Nanobody replacements against a Citrobacter Hpt domain-containing protein

Target, a Citrobacter Hpt domain-containing protein (possibly a single domain): MPASANNLQHTLPVLDEIDAARAAYEYEKIKRLAHQLKSSCASMGMRSASRMCAALEQQPLADFSLREEVQLSLTEVEMWLAKENLSRLAEAEHQK

Starting nanobody: QVQLQESGGGLVQAGGSLRLSCAASGNTSSIYDMGWYRQAPGKEREFVASIIRGYLTLYADSVKGRFTISRDNAKNTVYLQMNSLKPEDTAVYYCAVMRGFPGGGIGDPDYWGQGTQVTVSS

Backbone model:
Amino acid sequence: MPASANNLQHTLPVLDEIDAARAAYEYEKIKRLAHQLKSSCASMGMRSASRMCAALEQQPLADFSLREEVQLSLTEVEMWLAKENLSRLAEAEHQK
Amino acid sequence: QVQLQESGGGLVQAGGSLRLSCAASGNTSSIYDMGWYRQAPGKEREFVASIIRGYLTLYADSVKGRFTISRDNAKNTVYLQMNSLKPEDTAVYYCAVMRGFPGGGIGDPDYWGQGTQVTVSS
Repeated sequence: MPASANNLQHTLPVLDEIDAARAAYEYEKIKRLAHQLKSSCASMGMRSASRMCAALEQQPLADFSLREEVQLSLTEVEMWLAKENLSRLAEAEHQK
Repeated sequence: QVQLQESGGGLVQAGGSLRLSCAASGNTSSIYDMGWYRQAPGKEREFVASIIRGYLTLYADSVKGRFTISRDNAKNTVYLQMNSLKPEDTAVYYCAVMRGFPGGGIGDPDYWGQGTQVTVSS
């Protein structure tokens, strides 16, 4: 099942750190951050983004936009989370 | 339901080339990633290459520089161009598909083809 909102909030700052590390050519830092983000993406059901993180681990200078792919995936996750929150609110209202 | 049809396998001399194809049909709107795995006799199935979201490629180290994965943008079809083939590339090659959100477990393909034999003679 998709991850909690906590995983989503944690994911965005890691993307900023990856962008900064790439700009600074800090290859080992990119690998570590990509490894961390890979698990977070998988937990949120963002399997394509998780594989892109695996690619970045393998090839820190790979010519692709992880940010663009993660942002697309996050839009999809945000829609799912909104649906889940509406379900929880409806359930809580029903219990009153 | 996604159905996968592989083609292009065969026998080839070392140093030669083959092009594998995999066409997906059925509920293809749910497909995020397509790729190739292979299994040699007595070995575990191993990752070969994938195309993520239809554009980002990822390769196993053992094939990088020799194999190229690509996609037909108008179809749910991927290709594996296999150049500079070695006897070590001999295996059954499987097409695999991963669906989009909400997904299953990490890294495991959701659908597999039947496989196509590639044999590279020395």

The site is largely helical. It includes the target's basic Arg47 and Arg51, acidic Glu69 and Glu76, and nonpolar Met52, Phe64 and Trp80, and all three binder CDR loops reach it. Numbering is sequential along each chain, with no antibody scheme. All structures and binding effects here are computed estimates that experiments would have to confirm. Each mutant is compared with the parent sequence, the best design up to that point.

1. Do tyrosine 32 to phenylalanine and leucine 56 to tyrosine tend to improve or spoil binding? Prediction: they seem to do neither, and the parent stays. In the parent, Tyr32 in CDR1 hydrogen-bonds to target Glu76, and Leu56 in CDR2 rests against target Met52 and Phe64. Phenylalanine lacks the hydroxyl, but the mutant's placement is too uncertain to show what compensates, if anything.

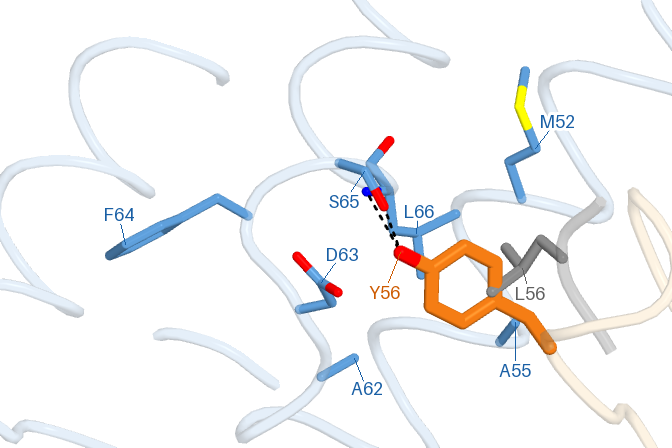
Leucine 56 to tyrosine near target Met52 and Phe64, with the old side chain gray, the new one orange and target residues blue. Each close-up shows one of several predicted models, with close polar atoms joined by dashes; only those that persist from model to model count as bonds in the text.

2. Is the mutant with phenylalanine 101 to asparagine, aspartate 108 to glutamate and aspartate 110 to tyrosine an upgrade or a downgrade? Prediction: a downgrade. In the parent's CDR3, Phe101 lies against target Pro2, Gly45, Val77 and Trp80, while Asp108 makes a backbone hydrogen bond and Asp110 a salt bridge to target Arg47. Losing the ring or the charge could hurt, though no reliable pose emerges.

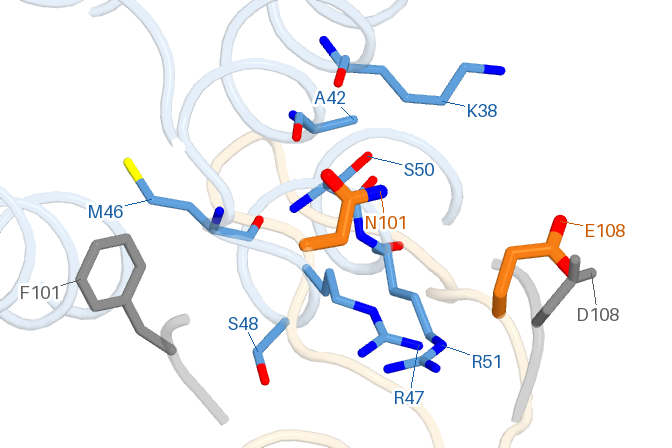
Phenylalanine 101 to asparagine and aspartate 108 to glutamate, overlaid on the parent's pose near target Ala42 and Arg47.

3. If you tried methionine 98 to alanine, what would you anticipate? Prediction: a decline in binding. The binder's Met98, in CDR3, lies along target Arg47 and Arg51. Alanine is probably too short to reach them, although its position is unresolved.

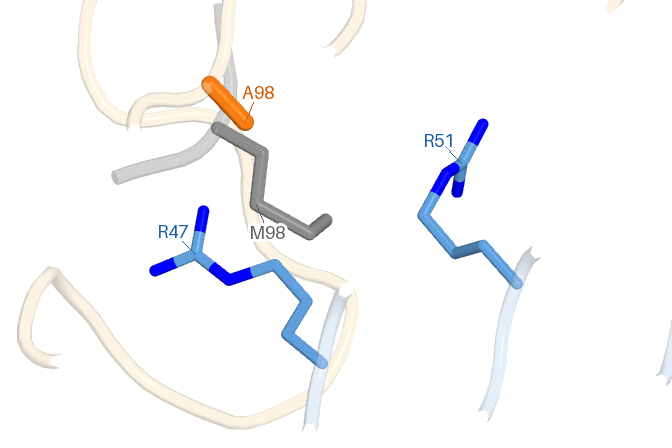
Methionine 98 to alanine beside target Arg47 and Arg51.

4. Take tyrosine 32 to lysine, leucine 56 to tyrosine and leucine 58 to tyrosine, and assess whether they damage binding. Prediction: they do. The parent's Tyr32 touches target Glu76, Leu56 touches target Met52 and Phe64, and Leu58 touches target Ala55. Mutant 1 tolerates Tyr56, so suspicion falls on Lys32 or Tyr58, with no dependable pose to decide.

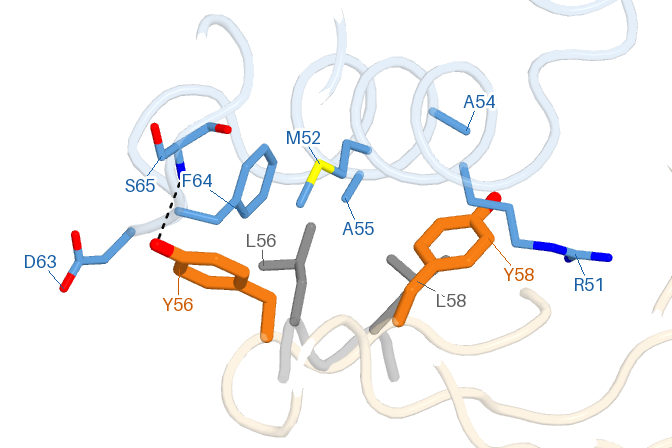
Leucine 56 to tyrosine and leucine 58 to tyrosine near target Met52, Ala55 and Phe64.

5. After glycine 104 to aspartate, would the nanobody bind better or worse? Prediction: neither, it should be similar, and the parent stays. Gly104 in CDR3 only grazes target Arg47, and the aspartate finds no lasting partner. An acid seems to offer little without a charge to pair with.

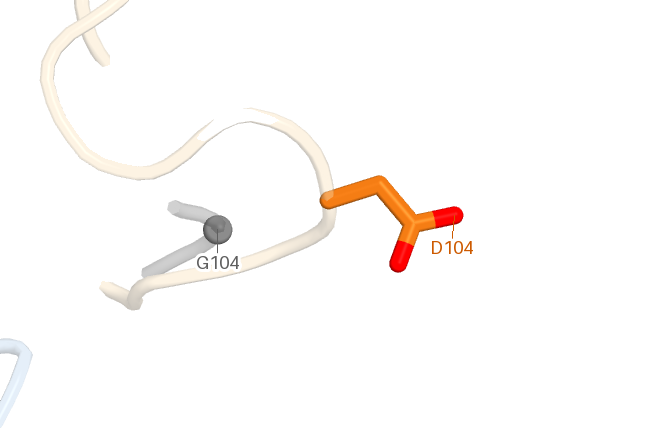
Glycine 104 to aspartate, with the parent overlaid on the new pose and no target residue close enough to draw.

6. Does arginine 53 to aspartate tend to help or hinder binding? Prediction: it tends to hinder it. The binder's Arg53, in CDR2, leans on target Met52 and Leu72 and forms salt bridges with target Glu69 and Glu76. The new pose is uncertain, but those glutamates would probably repel an aspartate.

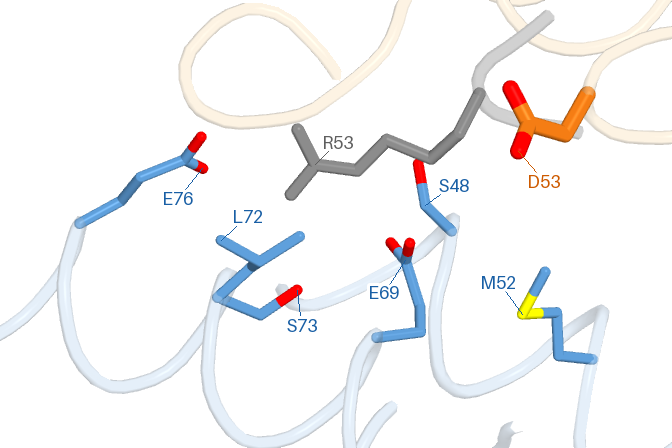
Arginine 53 to aspartate near target Met52, Glu69 and Glu76.

7. Are leucine 58 to valine, tyrosine 59 to asparagine and aspartate 110 to glutamate together an upgrade or a downgrade? Prediction: a downgrade. In the parent, Leu58 meets target Ala55, Tyr59 brushes target Gln58, and Asp110 pairs with target Arg47. Shorter CDR2 side chains or a longer acid may fit less well, but the mutant cannot be placed reliably.

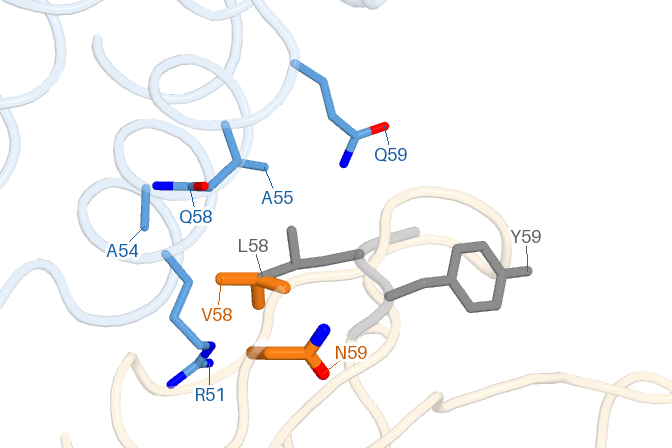
Leucine 58 to valine and tyrosine 59 to asparagine near target Ala55 and Gln58.

8. What would you anticipate from arginine 53 to histidine with arginine 99 to threonine? Prediction: essentially no change, so the parent stays. His53 keeps contact with target Met52 and trades the salt bridges for a hydrogen bond to target Glu69. Thr99 makes a backbone hydrogen bond to target Arg47, which Arg99 only skims. Elsewhere, binder Thr57 gains a bond to target Gln59 and binder Asp33 loses one to target Ser48, so gains and losses may cancel.

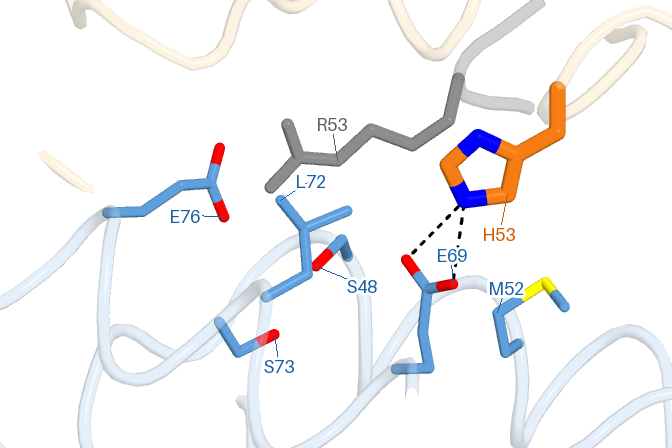
Arginine 53 to histidine near target Met52 and Glu69.

9. Consider leucine 56 to proline with aspartate 110 to tyrosine, and assess whether binding suffers. Prediction: it does. Proline may distort CDR2 where Leu56 meets target Met52 and Phe64, and tyrosine cannot keep the salt bridge to target Arg47. Mutant 2 also carries Tyr110, but neither mutant isolates it or gives a trustworthy pose.

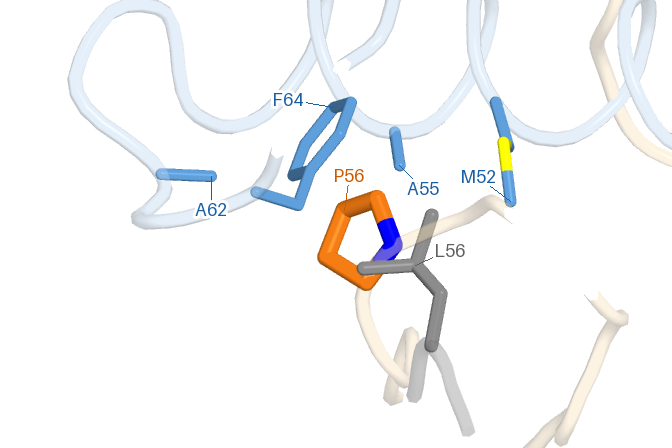
Leucine 56 to proline, overlaid on the parent's pose near target Met52 and Phe64.

10. After aspartate 33 to glutamate and methionine 98 to aspartate, would binding be better or worse? Prediction: better, and both replacements enter the parent sequence. Glu33 in CDR1 keeps the salt bridge to target Arg51 and now lies against it, while giving up the hydrogen bond to target Ser48. Asp98 swaps methionine's nonpolar contacts for a salt bridge to target Arg47. Binder Tyr32 shifts from target Glu76 to Ser48, and binder Thr57 hydrogen-bonds to target Gln59. Better charge matching is a plausible reason, though neither replacement is tested alone.

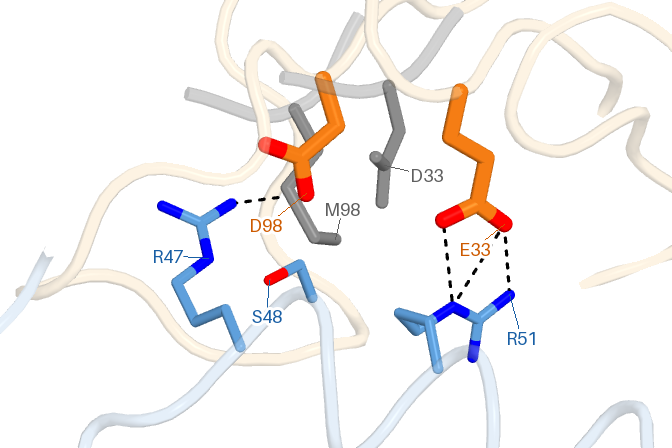
Aspartate 33 to glutamate and methionine 98 to aspartate beside target Arg47 and Arg51.

11. Do leucine 58 to tyrosine and aspartate 98 to lysine tend to improve or spoil binding? Prediction: they spoil it badly. Lysine puts a positive charge where the parent's Asp98 pairs with target Arg47, which suggests repulsion. Tyrosine may also crowd target Ala54 and Gln58, which binder Leu58 now touches. No clear pose separates these explanations.

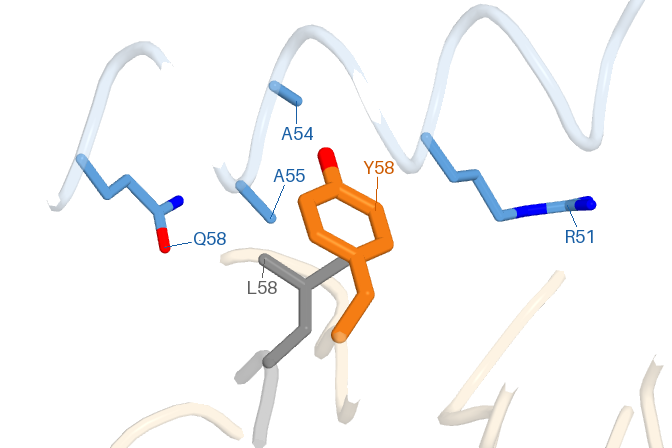
Leucine 58 to tyrosine near target Ala54 and Gln58.

12. Is tyrosine 32 to tryptophan an upgrade or a downgrade? Prediction: an upgrade, and Trp32 is carried forward. The parent's Tyr32 touches target Ser48 and hydrogen-bonds to its backbone. Tryptophan drops that bond but spreads across target Ser48, Arg51 and Met52. The wider coverage seems to outweigh the losses, which include binder Phe101's backbone bond to target Arg47.

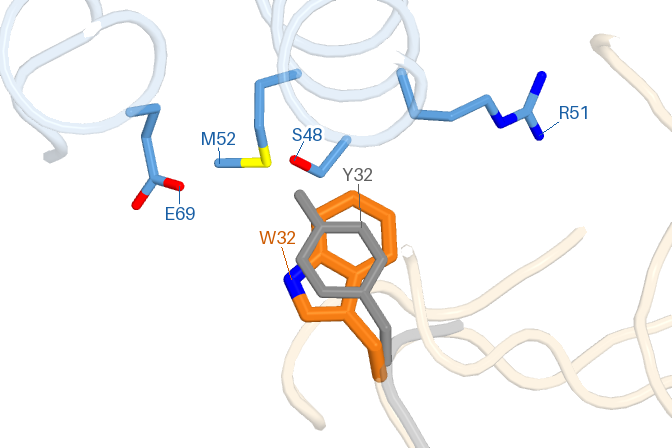
Tyrosine 32 to tryptophan against target Ser48, Arg51 and Met52.

13. If you tried tyrosine 55 to asparagine, what would you anticipate? Prediction: a steep decline. Tyr55 in CDR2 now only brushes target Asp63 and Phe64, and asparagine makes no persistent contact, while binder Trp32 gains one with target Glu69. These small changes do not explain so large a loss.

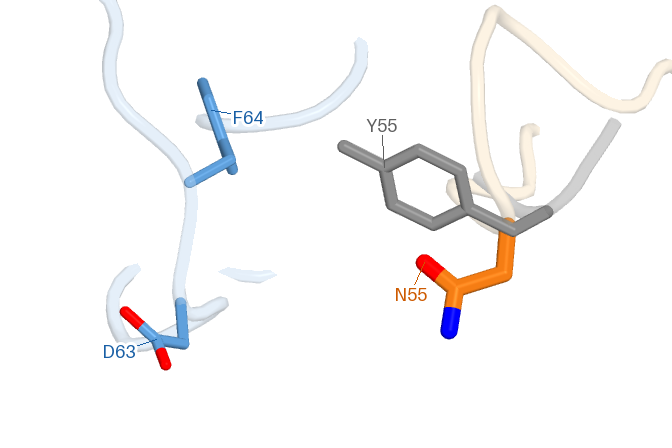
Tyrosine 55 to asparagine near target Asp63 and Phe64.

14. Take tryptophan 32 to phenylalanine with proline 102 to glycine, and assess whether they damage binding. Prediction: they don't; binding improves, and both are kept. Phe32 covers the same target residues as tryptophan. Gly102 gives up proline's fit against target Glu76, Val77 and Trp80, only grazing Arg47 and Trp80. However, binder Gly100 and Phe101 gain backbone hydrogen bonds to target Ser48 and Arg47, respectively. A more flexible CDR3 may settle better, though either replacement could be responsible.

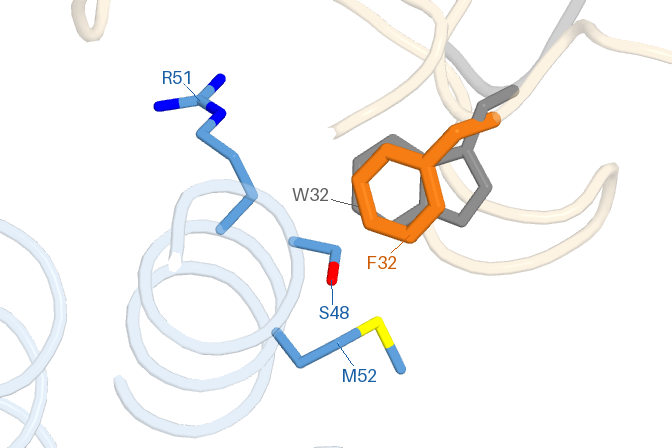
Tryptophan 32 to phenylalanine against target Ser48, Arg51 and Met52.

15. After glycine 105 to phenylalanine, would the nanobody bind better or worse? Prediction: neither, and the parent stays. Both residues make only glancing contact with target Arg47, so the ring apparently finds no surface to cover.

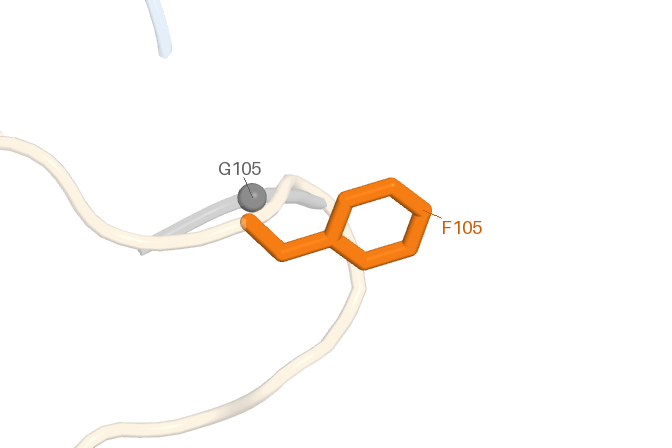
Glycine 105 to phenylalanine, with no target residue close enough to draw.

16. Do arginine 99 to valine, glycine 100 to serine and glycine 105 to phenylalanine tend to improve or spoil binding? Prediction: they tend to improve it, and all three are carried forward. Unlike the unengaged Arg99, Val99 makes a backbone hydrogen bond to target Arg47. Ser100 loses glycine's bond to target Ser48 and skims target Glu76. Binder Phe101 moves its backbone bond from target Arg47 to Glu76 and gains contact with target Thr75. Phe105 stays peripheral and is neutral alone, which points toward positions 99 and 100.

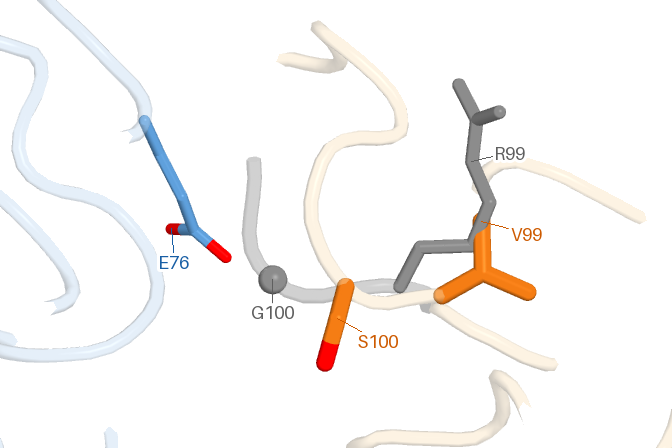
Arginine 99 to valine and glycine 100 to serine near target Glu76, with the parent overlaid on the new pose.

17. Is the mutant with phenylalanine 32 to histidine, tyrosine 59 to phenylalanine and serine 100 to asparagine an upgrade or a downgrade? Prediction: a downgrade. His32 keeps target Ser48 and Met52 but loses Arg51. Phe59 retains the backbone bond to target Gln58, and Asn100 only brushes target Leu72 and Glu76. Binder Tyr37 gains a hydrogen bond to target Arg47, but binder Val99 and Asp110 lose their bonds to it, which may contribute to the decline.

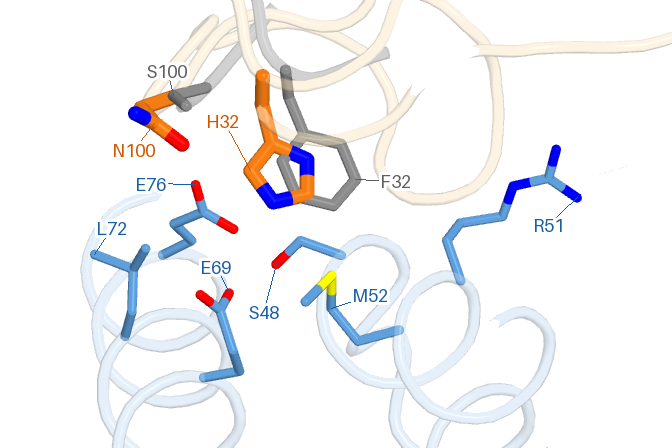
Phenylalanine 32 to histidine and serine 100 to asparagine near target Arg51, Met52 and Glu76.

18. What would you anticipate from phenylalanine 101 to serine with glycine 102 to tryptophan? Prediction: a large decline. The parent's Phe101 rests on target Thr75, Glu76 and Met79. Ser101 instead hydrogen-bonds to target Ser48 and Glu76, Trp102 settles against target Val77 and Trp80, and binder Val99 loses its bond to target Arg47. The new contacts apparently cannot make up for the lost ring, the lost flexibility or both.

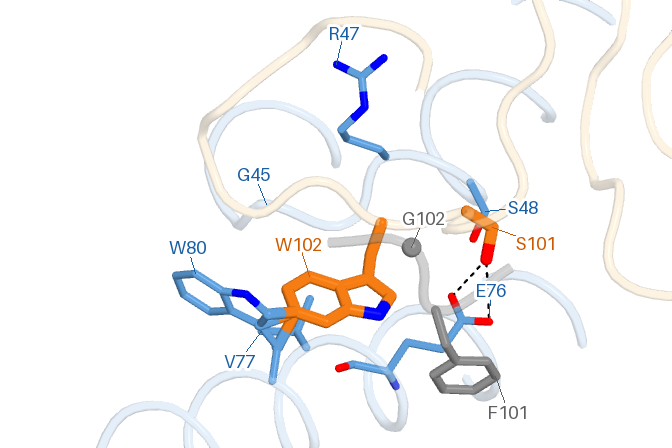
Phenylalanine 101 to serine and glycine 102 to tryptophan near target Glu76 and Trp80, with the parent overlaid on the new pose.

19. Consider glutamate 33 to tyrosine with serine 50 to glutamine, and assess whether binding suffers. Prediction: it does, severely. Tyrosine cannot keep Glu33's salt bridge to target Arg51, and glutamine adds bulk where binder Ser50 just reaches that arginine. Either may matter, and the mutant's pose is unresolved.

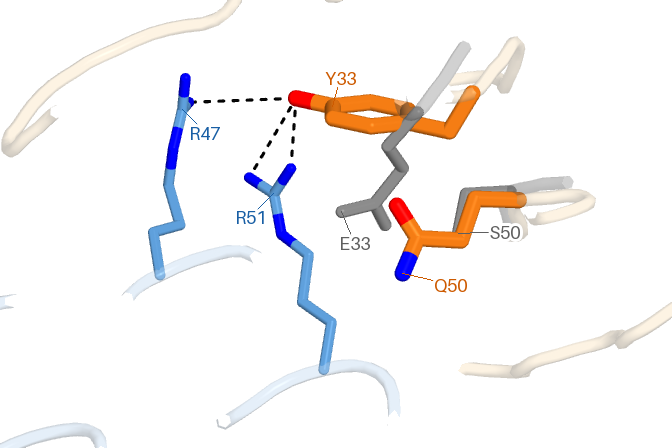
Glutamate 33 to tyrosine and serine 50 to glutamine near target Arg47 and Arg51.

The best design overall is mutant 16, which has a confidently modelled interface and is predicted to bind far better than the starting nanobody. It differs from the start at Phe32, Glu33, Asp98, Val99, Ser100, Gly102 and Phe105.

Final sequence: QVQLQESGGGLVQAGGSLRLSCAASGNTSSIFEMGWYRQAPGKEREFVASIIRGYLTLYADSVKGRFTISRDNAKNTVYLQMNSLKPEDTAVYYCAVDVSFGGGFIGDPDYWGQGTQVTVSS

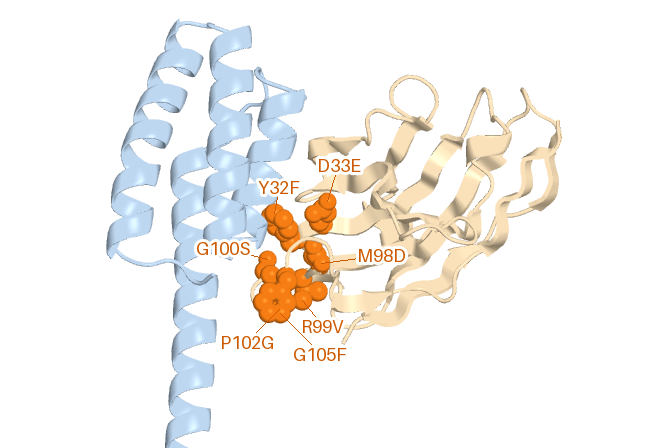
The whole final complex, with the target pale blue, the binder pale orange and side chains that differ from the start as orange spheres.

The predictions favor acids facing the target's arginines: binder Glu33 for Arg51, and binder Asp98 and Asp110 for Arg47. Opposite target Glu69 they favor a hydrogen-bond donor at binder position 53, where arginine serves and histidine is tolerated alongside Thr99.

They also favor a largely nonpolar aromatic ring at binder position 32, over target Ser48, Arg51 and Met52, and phenylalanine at binder position 101, against target Thr75, Glu76 and Met79. In CDR2, the favored design keeps Tyr55, Leu56 and Leu58, with Thr57 and Tyr59 hydrogen-bonding to target Gln59 and Gln58. In CDR3, it combines Val99, whose backbone bonds to target Arg47, with small residues at 100 and 102.

Taken alone, aspartate at binder position 53, alanine at 98 and asparagine at 55 are each predicted to weaken binding. Lysine at 98, tyrosine at 33, 58 or 110, and small polar residues at 101 also look best avoided, though that evidence comes only from combined replacements.